# Designing a minibinder against a bacterial cytochrome c

A cysteine from the classic heme-attachment motif marks the site discussed here, a patch of helix and loop on a cytochrome c from Gammaproteobacteria. The binder was a 79-residue helical miniprotein.

Target sequence: MKLKTILNPGWVVALGLAVSAFAGSAQAADPRAGAKFYNMHCASCHGTRGKPRMPGVPDFSRGEALFRADSDLIRSIESGQGVMPAFRGLLSTYEMLDVIAYLRTLR

Starting binder: SIAEGIEALGDTKKLIIALKGFIAHLRRYIKRNPGSAEMLNRLIEELKERLKNAKKKKVALEEWLEDPTGDLEAIIASP

Computed backbone of the complex, before any changes:
């Protein structure tokens, strides 16, 4: 009398392994997204490669202002200064961090 | 894709708001600093041209999202 084995524990293990393939962590800042936001919002004055188009604008291609902490740079972007407008309410803090990450690649 | 079109429309709407605000900011700055008017008025004219183009891009993206059969990358790449 032949009993057909209908239980296959191999299927349970295979399903468990497939579920773990999506365990990733979110990155805090994305310089590629930052380049997009920079070119859309900042390059009119700061230049497409960080070379200033106006007097009194820092030269990012030489690393000017980029020694400051991210929180200080965010405050400057949020509130503006002089000819630089405030970006609070226009760019999120995450978008500002993306821009800062991009700027740090320009050295 | 539809997700890329939605993102591009959102970015373009933000840019329109930002350009209008920047122009207004510069006009206020010129009132306080009239010696800067010639340089900053040239910048304002560049920003007005960008604003005109962004409004056209917004319409093109809205139309593409209604019938997404056209070339989305061409719309995104337009000035």
């Amino acid at each position: 009398m032949k009993l057909k084995t209908i239980l296959n524990p191999g299927w349970v293990v295979a399903l468990g392994l497939a579920v773990s393939a999506f365990a990733g962590s979110a990155q805090a800042a994305d310089p590629r997204a930052g380049a997009k936001f920079y070119n859309m919002h900042c390059a009119s004055c700061h230049g497409t490669r960080g070379k200033p188009r106006m007097p009194g604008v820092p030269d990012f291609s030489r690393g000017e202002a980029l020694f400051r902490a991210d929180s200080d740079l965010i405050r400057s972007i949020e509130s503006g200064q002089g000819v630089m407008p405030a970006f609070r309410g226009l760019l999120s803090t995450y978008e500002m961090l993306d821009v800062i990450a991009y700027l740090r690649t320009l050295r | 894709s539809i997700a890329e079109g939605i993102e591009a429309l959102g970015d373009t709407k933000k840019l329109i708001i930002a350009l209008k605000g920047f122009i207004a900011h510069l006009r206020r700055y010129i009132k306080r600093n009239p010696g800067s008017a010639e340089m900053l008025n040239r910048l304002i004219e560049e920003l007005k041209e960008r604003l005109k183009n962004a409004k056209k891009k917004k319409v093109a993206l809205e139309e593409w999202l209604e019938d997404p059969t056209g070339d989305l990358e061409a719309i995104i790449a337009s000035p």

The structures and every effect on binding came from a model's predictions, and none was measured.

At the start, the binder's first helix ran from the target's Lys36 and Met40, past Leu90, to the loop spanning Gly82 to Pro85. Its second helix reached the target's Ser44 and the loop from Arg53 to Pro55. A script chose the swaps, and each mutant was built on and compared with the template, the best design up to that point.

## L15P

L15P was predicted to be strongly deleterious. The binder's Leu15, in the first helix, had rested against the target's Met40, and the mutant could not be placed reliably on the target. Proline shortens the greasy side chain and removes a backbone NH, so it probably harmed both the contact and the helix.

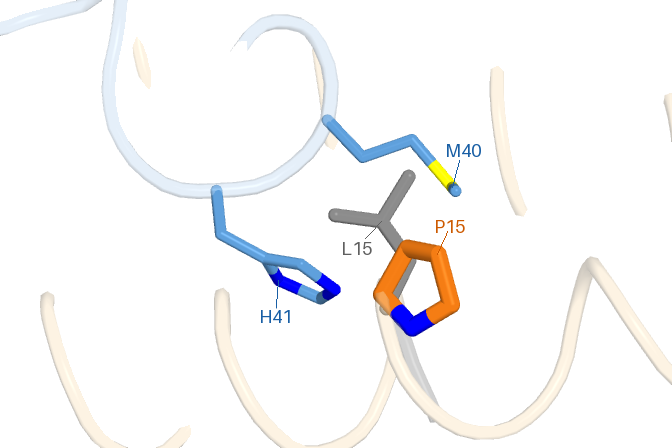
L15P near the target's Met40 and His41, with the old side chain in gray, the new one in orange and target residues in blue. Dashes in these pictures mark polar contacts in a single prediction; the text counts only contacts that most of the models share.

## E7D, L40F and R50K

Together, E7D, L40F and R50K underperformed in silico. In the template, Glu7 formed a salt bridge with the target's Lys36, Leu40 touched its Val83, and Arg50 hydrogen-bonded to its Ser44 and Met40 backbone. The mutant's binding mode was uncertain, leaving no way to single out a culprit.

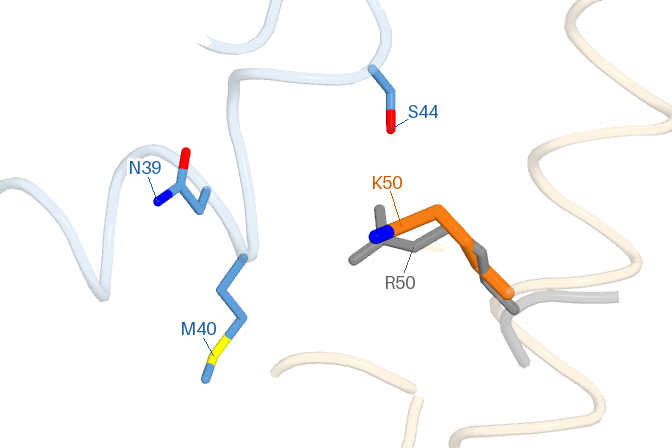
R50K beside the target's Asn39, Met40 and Ser44.

## F22H and R50K

Pairing F22H with R50K was predicted to improve binding, and this mutant became the template. Lys50, in the second helix, gave up arginine's bond to the target's Ser44 but donated hydrogen bonds to the Asn39 and Met40 backbone, a natural role for an amine. His22 kept phenylalanine's contact with the target's Pro85 and lost Cys45, which the binder's Leu43 picked up. Neither swap was tested alone, so the credit stayed with the pair.

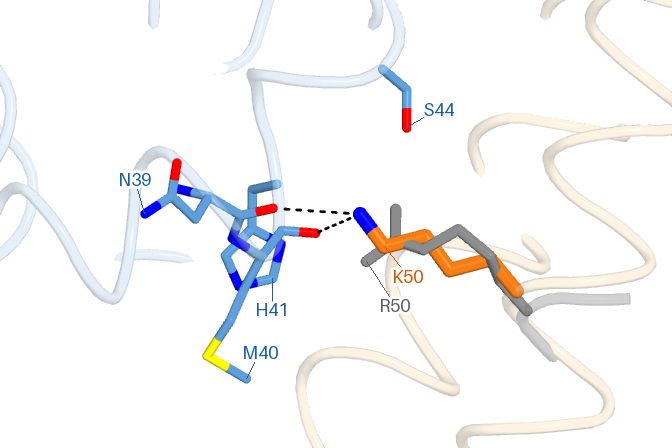
R50K with the target's Asn39, Met40, His41 and Ser44.

## D11W

D11W was predicted to impair binding severely. Asp11, in the first helix, had paired with the target's Lys36 while lying against Met40. With tryptophan there, no dependable complex emerged, plausibly because a bulky, uncharged ring could neither fit the space nor replace the salt bridge.

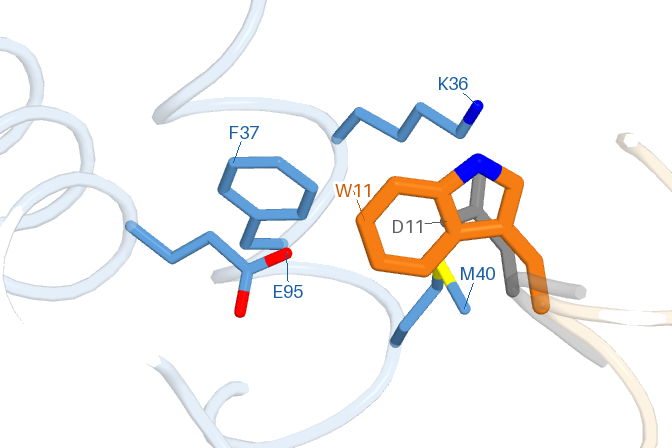
D11W among the target's Lys36, Phe37, Met40 and Glu95.

## H25F

The H25F mutant underperformed by a wide margin in silico. The binder's His25 had hydrogen-bonded to the backbone of the target's Gly82 while touching Val83 and Pro85. Phenylalanine still lay along this loop but could not make the bond, and the binder's Ile17 and Leu26 lost their contacts with Leu90 and Val83. The polar ring apparently helped hold the helix in position.

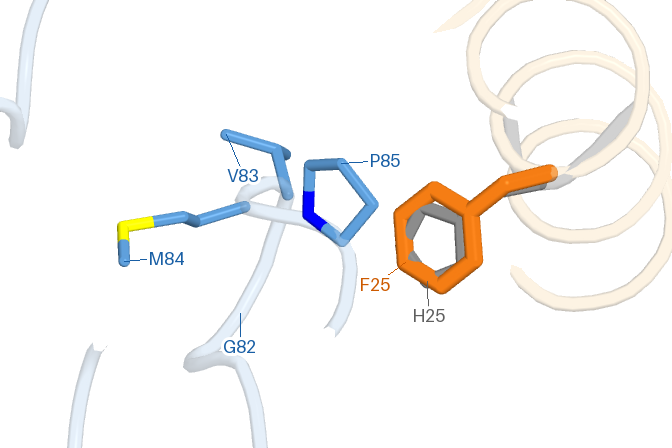
H25F against the target loop from Gly82 to Pro85.

## E7R

Reversing a charge with E7R was predicted to be deleterious. The binder's Glu7 had formed a salt bridge with the target's Lys36, whereas arginine found no lasting partner. An attraction had likely become a repulsion.

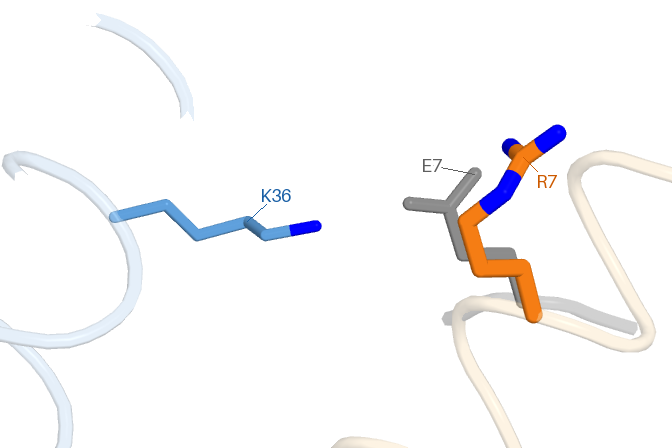
E7R near the target's Lys36.

## D11T, Y29M and L43Y

Predicted binding fell sharply with D11T, Y29M and L43Y. These swaps removed the acid facing the target's Lys36, replaced the ring on its Gly82 and Val83, and enlarged the side chain at its Cys45. The mutant's position was too uncertain to apportion blame, though losing Asp11 echoed D11W.

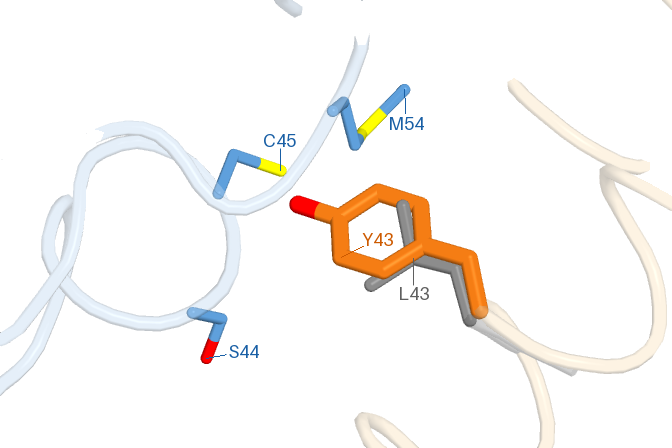
L43Y, laid onto the earlier design's pose, near the target's Ser44, Cys45 and Met54.

## K14R

The conservative swap K14R outperformed the template in silico and was carried forward. Like lysine, the binder's Arg14 made a salt bridge with the target's Glu95 and a hydrogen bond to the Leu90 backbone. The unchanged contacts did not explain the gain, although arginine's broad guanidinium group may serve both partners more easily.

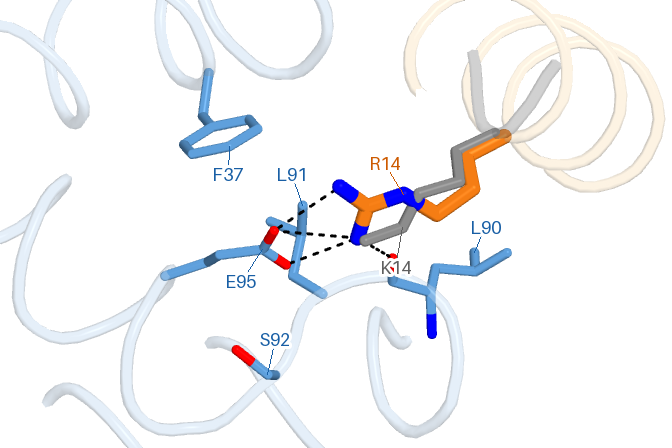
K14R with the target's Phe37, Leu90, Leu91, Ser92 and Glu95.

## G21R, H22F and E73A

The combination of G21R, H22F and E73A was predicted to be neutral, so the template stayed. Arg21 reached the target's Leu90, where glycine had made no steady contact, and Phe22 regained Cys45 alongside Pro85. Position 73, in the binder's third helix, engaged the target in neither form.

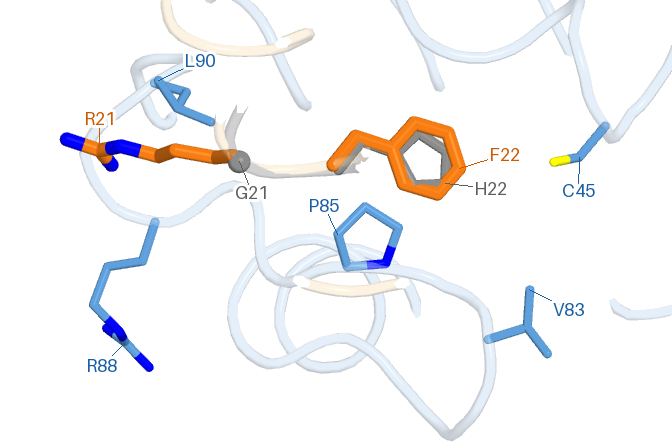
H22F and G21R near the target's Cys45, Val83, Pro85, Arg88 and Leu90.

## G21R

On its own, G21R left predicted binding about the same and was not kept. The arginine again leaned on the target's Leu90. Ordering such a long, flexible side chain may have cost as much as the contact returned.

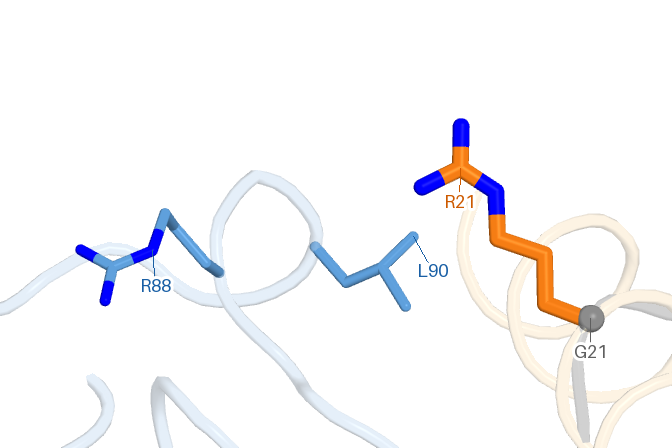
G21R beside the target's Arg88 and Leu90.

## A18I, L26M and L47V

A large predicted loss followed A18I, L26M and L47V. Ile18 pressed against the target's His41 and Leu90, which alanine had only grazed. Met26 loosened leucine's hold on the target's Val83, while position 47 still just brushed Ser44. Elsewhere, the binder's Glu7, Ile17 and Lys50 lost their links to Lys36, Leu90 and Asn39, respectively. Extra bulk at 18 may have displaced the helix, but that swap was not isolated.

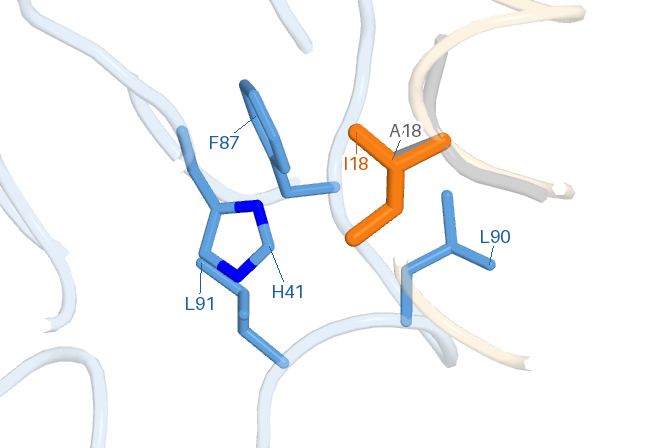
A18I among the target's His41, Phe87, Leu90 and Leu91.

## A18S and Y29L

A18S with Y29L was predicted to be highly deleterious. Ser18 gained a hydrogen bond to the target's His41, and His22 gained one to the Val83 backbone. However, Leu29 kept only Val83 of tyrosine's partners, losing Gly82. The binder's Leu40 also left Val83, and Lys50 lost its backbone bonds. The new polar contacts seemingly could not offset a loosened second helix.

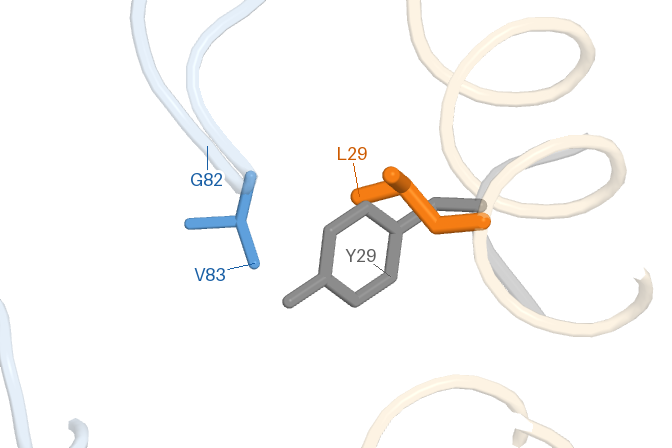
Y29L next to the target's Gly82 and Val83.

## R14M and L15K

The double mutant R14M and L15K badly underperformed in silico. Methionine could not reproduce Arg14's bonds to the target's Glu95 and Leu90 backbone, and lysine put a charge where Leu15 had nestled against Met40 and His41. No trustworthy arrangement was found, and either swap could have been responsible.

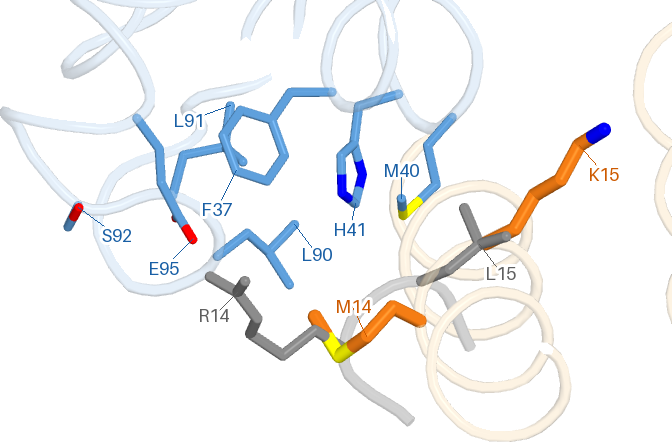
R14M and L15K near the target's Phe37, Met40, His41, Leu90 and Glu95.

## G10Y, A18G and H22F

G10Y, A18G and H22F were jointly predicted to be beneficial, giving a new template. Tyr10, like the glycine before it, made no lasting target contact, and Gly18 only skimmed the target's Leu90. Phe22 touched Cys45 as well as Pro85, while Lys50 lost its bond to the target's Asn39. A smaller residue at 18 may have let the helix settle, but no swap earned individual credit, and H22F had already appeared in a neutral mutant.

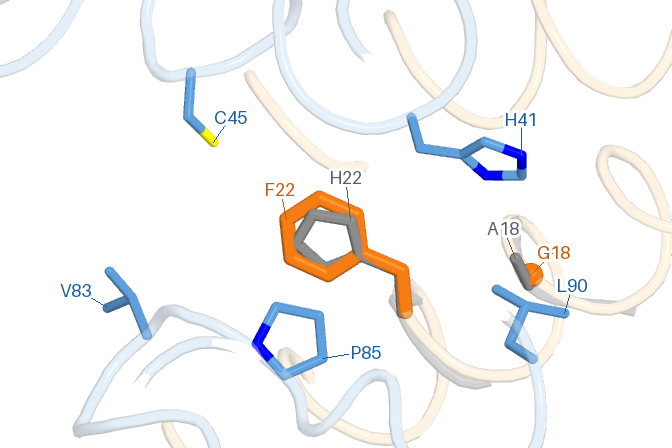
H22F and A18G with the target's His41, Cys45, Val83, Pro85 and Leu90.

## T12S, G18P and K50Q

Introducing T12S, G18P and K50Q was predicted to impair binding heavily. Ser12 lost threonine's faint contact with the target's Met40, and Gln50 traded lysine's bond to the Met40 backbone for a glancing touch on Ser44. Pro18 met the target's Leu90, but the binder's Ile17 lost that residue and Leu15 lost His41. A proline-distorted helix and the missing hydrogen bond were both plausible causes.

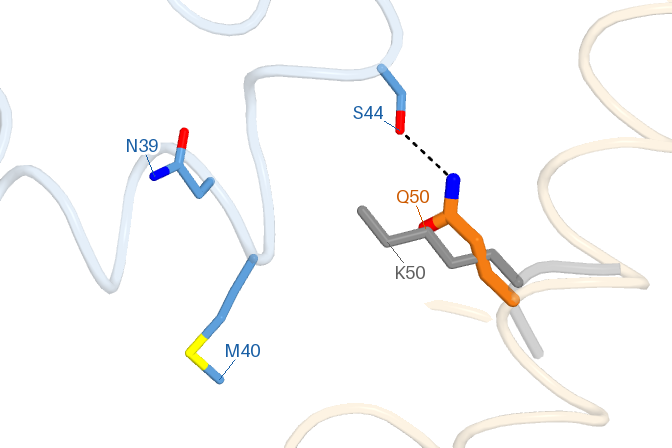
K50Q beside the target's Asn39, Met40 and Ser44.

## L26M

Tested alone, L26M underperformed in silico. Methionine kept leucine's contact with the target's Val83, and the binder's Leu40 and Lys50 even gained contacts with Met54 and the Asn39 backbone. The contacts thus did not explain the drop, though branched leucine may fit more snugly than flexible methionine.

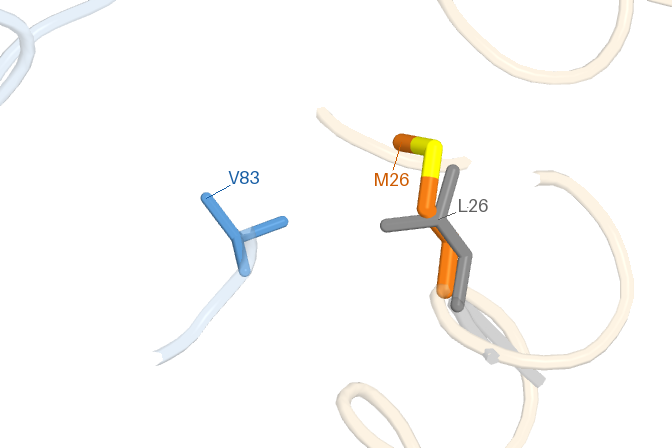
L26M against the target's Val83.

## L15F, F22Y and L43F

The aromatic swaps L15F, F22Y and L43F were predicted to be strongly deleterious. Phe15 held the target's Met40 but lost His41. Tyr22 left Cys45, touching Pro85 and Phe87 and hydrogen-bonding to His41, while Phe43 added Ser44 to leucine's contacts. Meanwhile, the binder's His25 and Lys50 lost hydrogen bonds to the Val83 and Met40 backbone, suggesting that the combined bulk had shifted the interface.

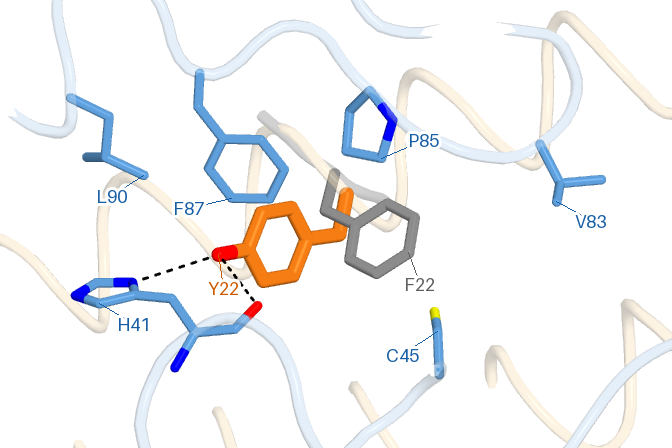
F22Y among the target's His41, Cys45, Val83, Pro85, Phe87 and Leu90.

## The resulting design

The best design carried G10Y, K14R, A18G and R50K, with position 22 back at its original phenylalanine. It far outperformed the starting binder in silico, and its interface was predicted with confidence.

Final binder: SIAEGIEALYDTKRLIIGLKGFIAHLRRYIKRNPGSAEMLNRLIEELKEKLKNAKKKKVALEEWLEDPTGDLEAIIASP

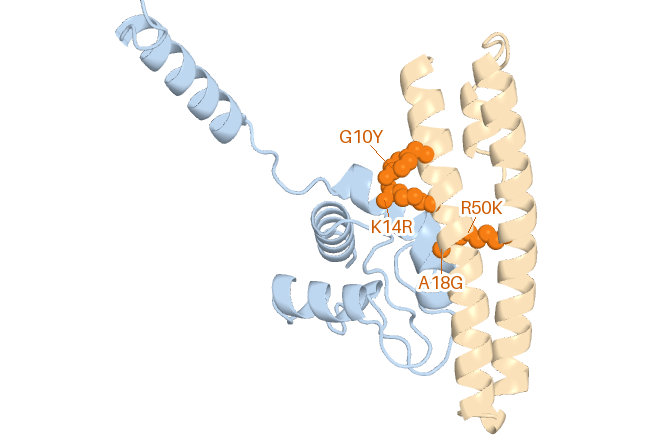
The final complex, with the target in pale blue, the binder in pale orange and side chains that differ from the start as orange spheres.

## What this target wants

The predictions favored matched charges at one end of the first helix: Glu7 and Asp11 facing the target's Lys36, and Arg14 linking its Glu95 and Leu90 backbone. At the target's Gly82 to Pro85 loop, they favored a hydrogen-bonding ring, His25, supported by Leu26. Tyr29 lay here too, though it was only changed in combination.

Between these anchors, the preferred side chains were moderate in size and nonpolar: Leu15 on the target's Met40 and His41, Ile17 on Leu90, and Phe22 on Cys45 and Pro85, with histidine also tolerated at 22. Glycine or alanine appeared to suit position 18, on evidence from combined swaps only.

On the second helix, the favored design set Met39, Leu40 and Leu43 against the target's Met54, Pro55, Val83 and Cys45. It paired Glu46 with the target's Arg53 and offered Lys50 to the Met40 backbone.

The predictions argued against proline in the first helix, removal of the charged anchors, a nonpolar ring at 25, and several bulky additions at once. New contacts were a poor guide by themselves, especially when they came at the expense of existing hydrogen bonds to the target's backbone.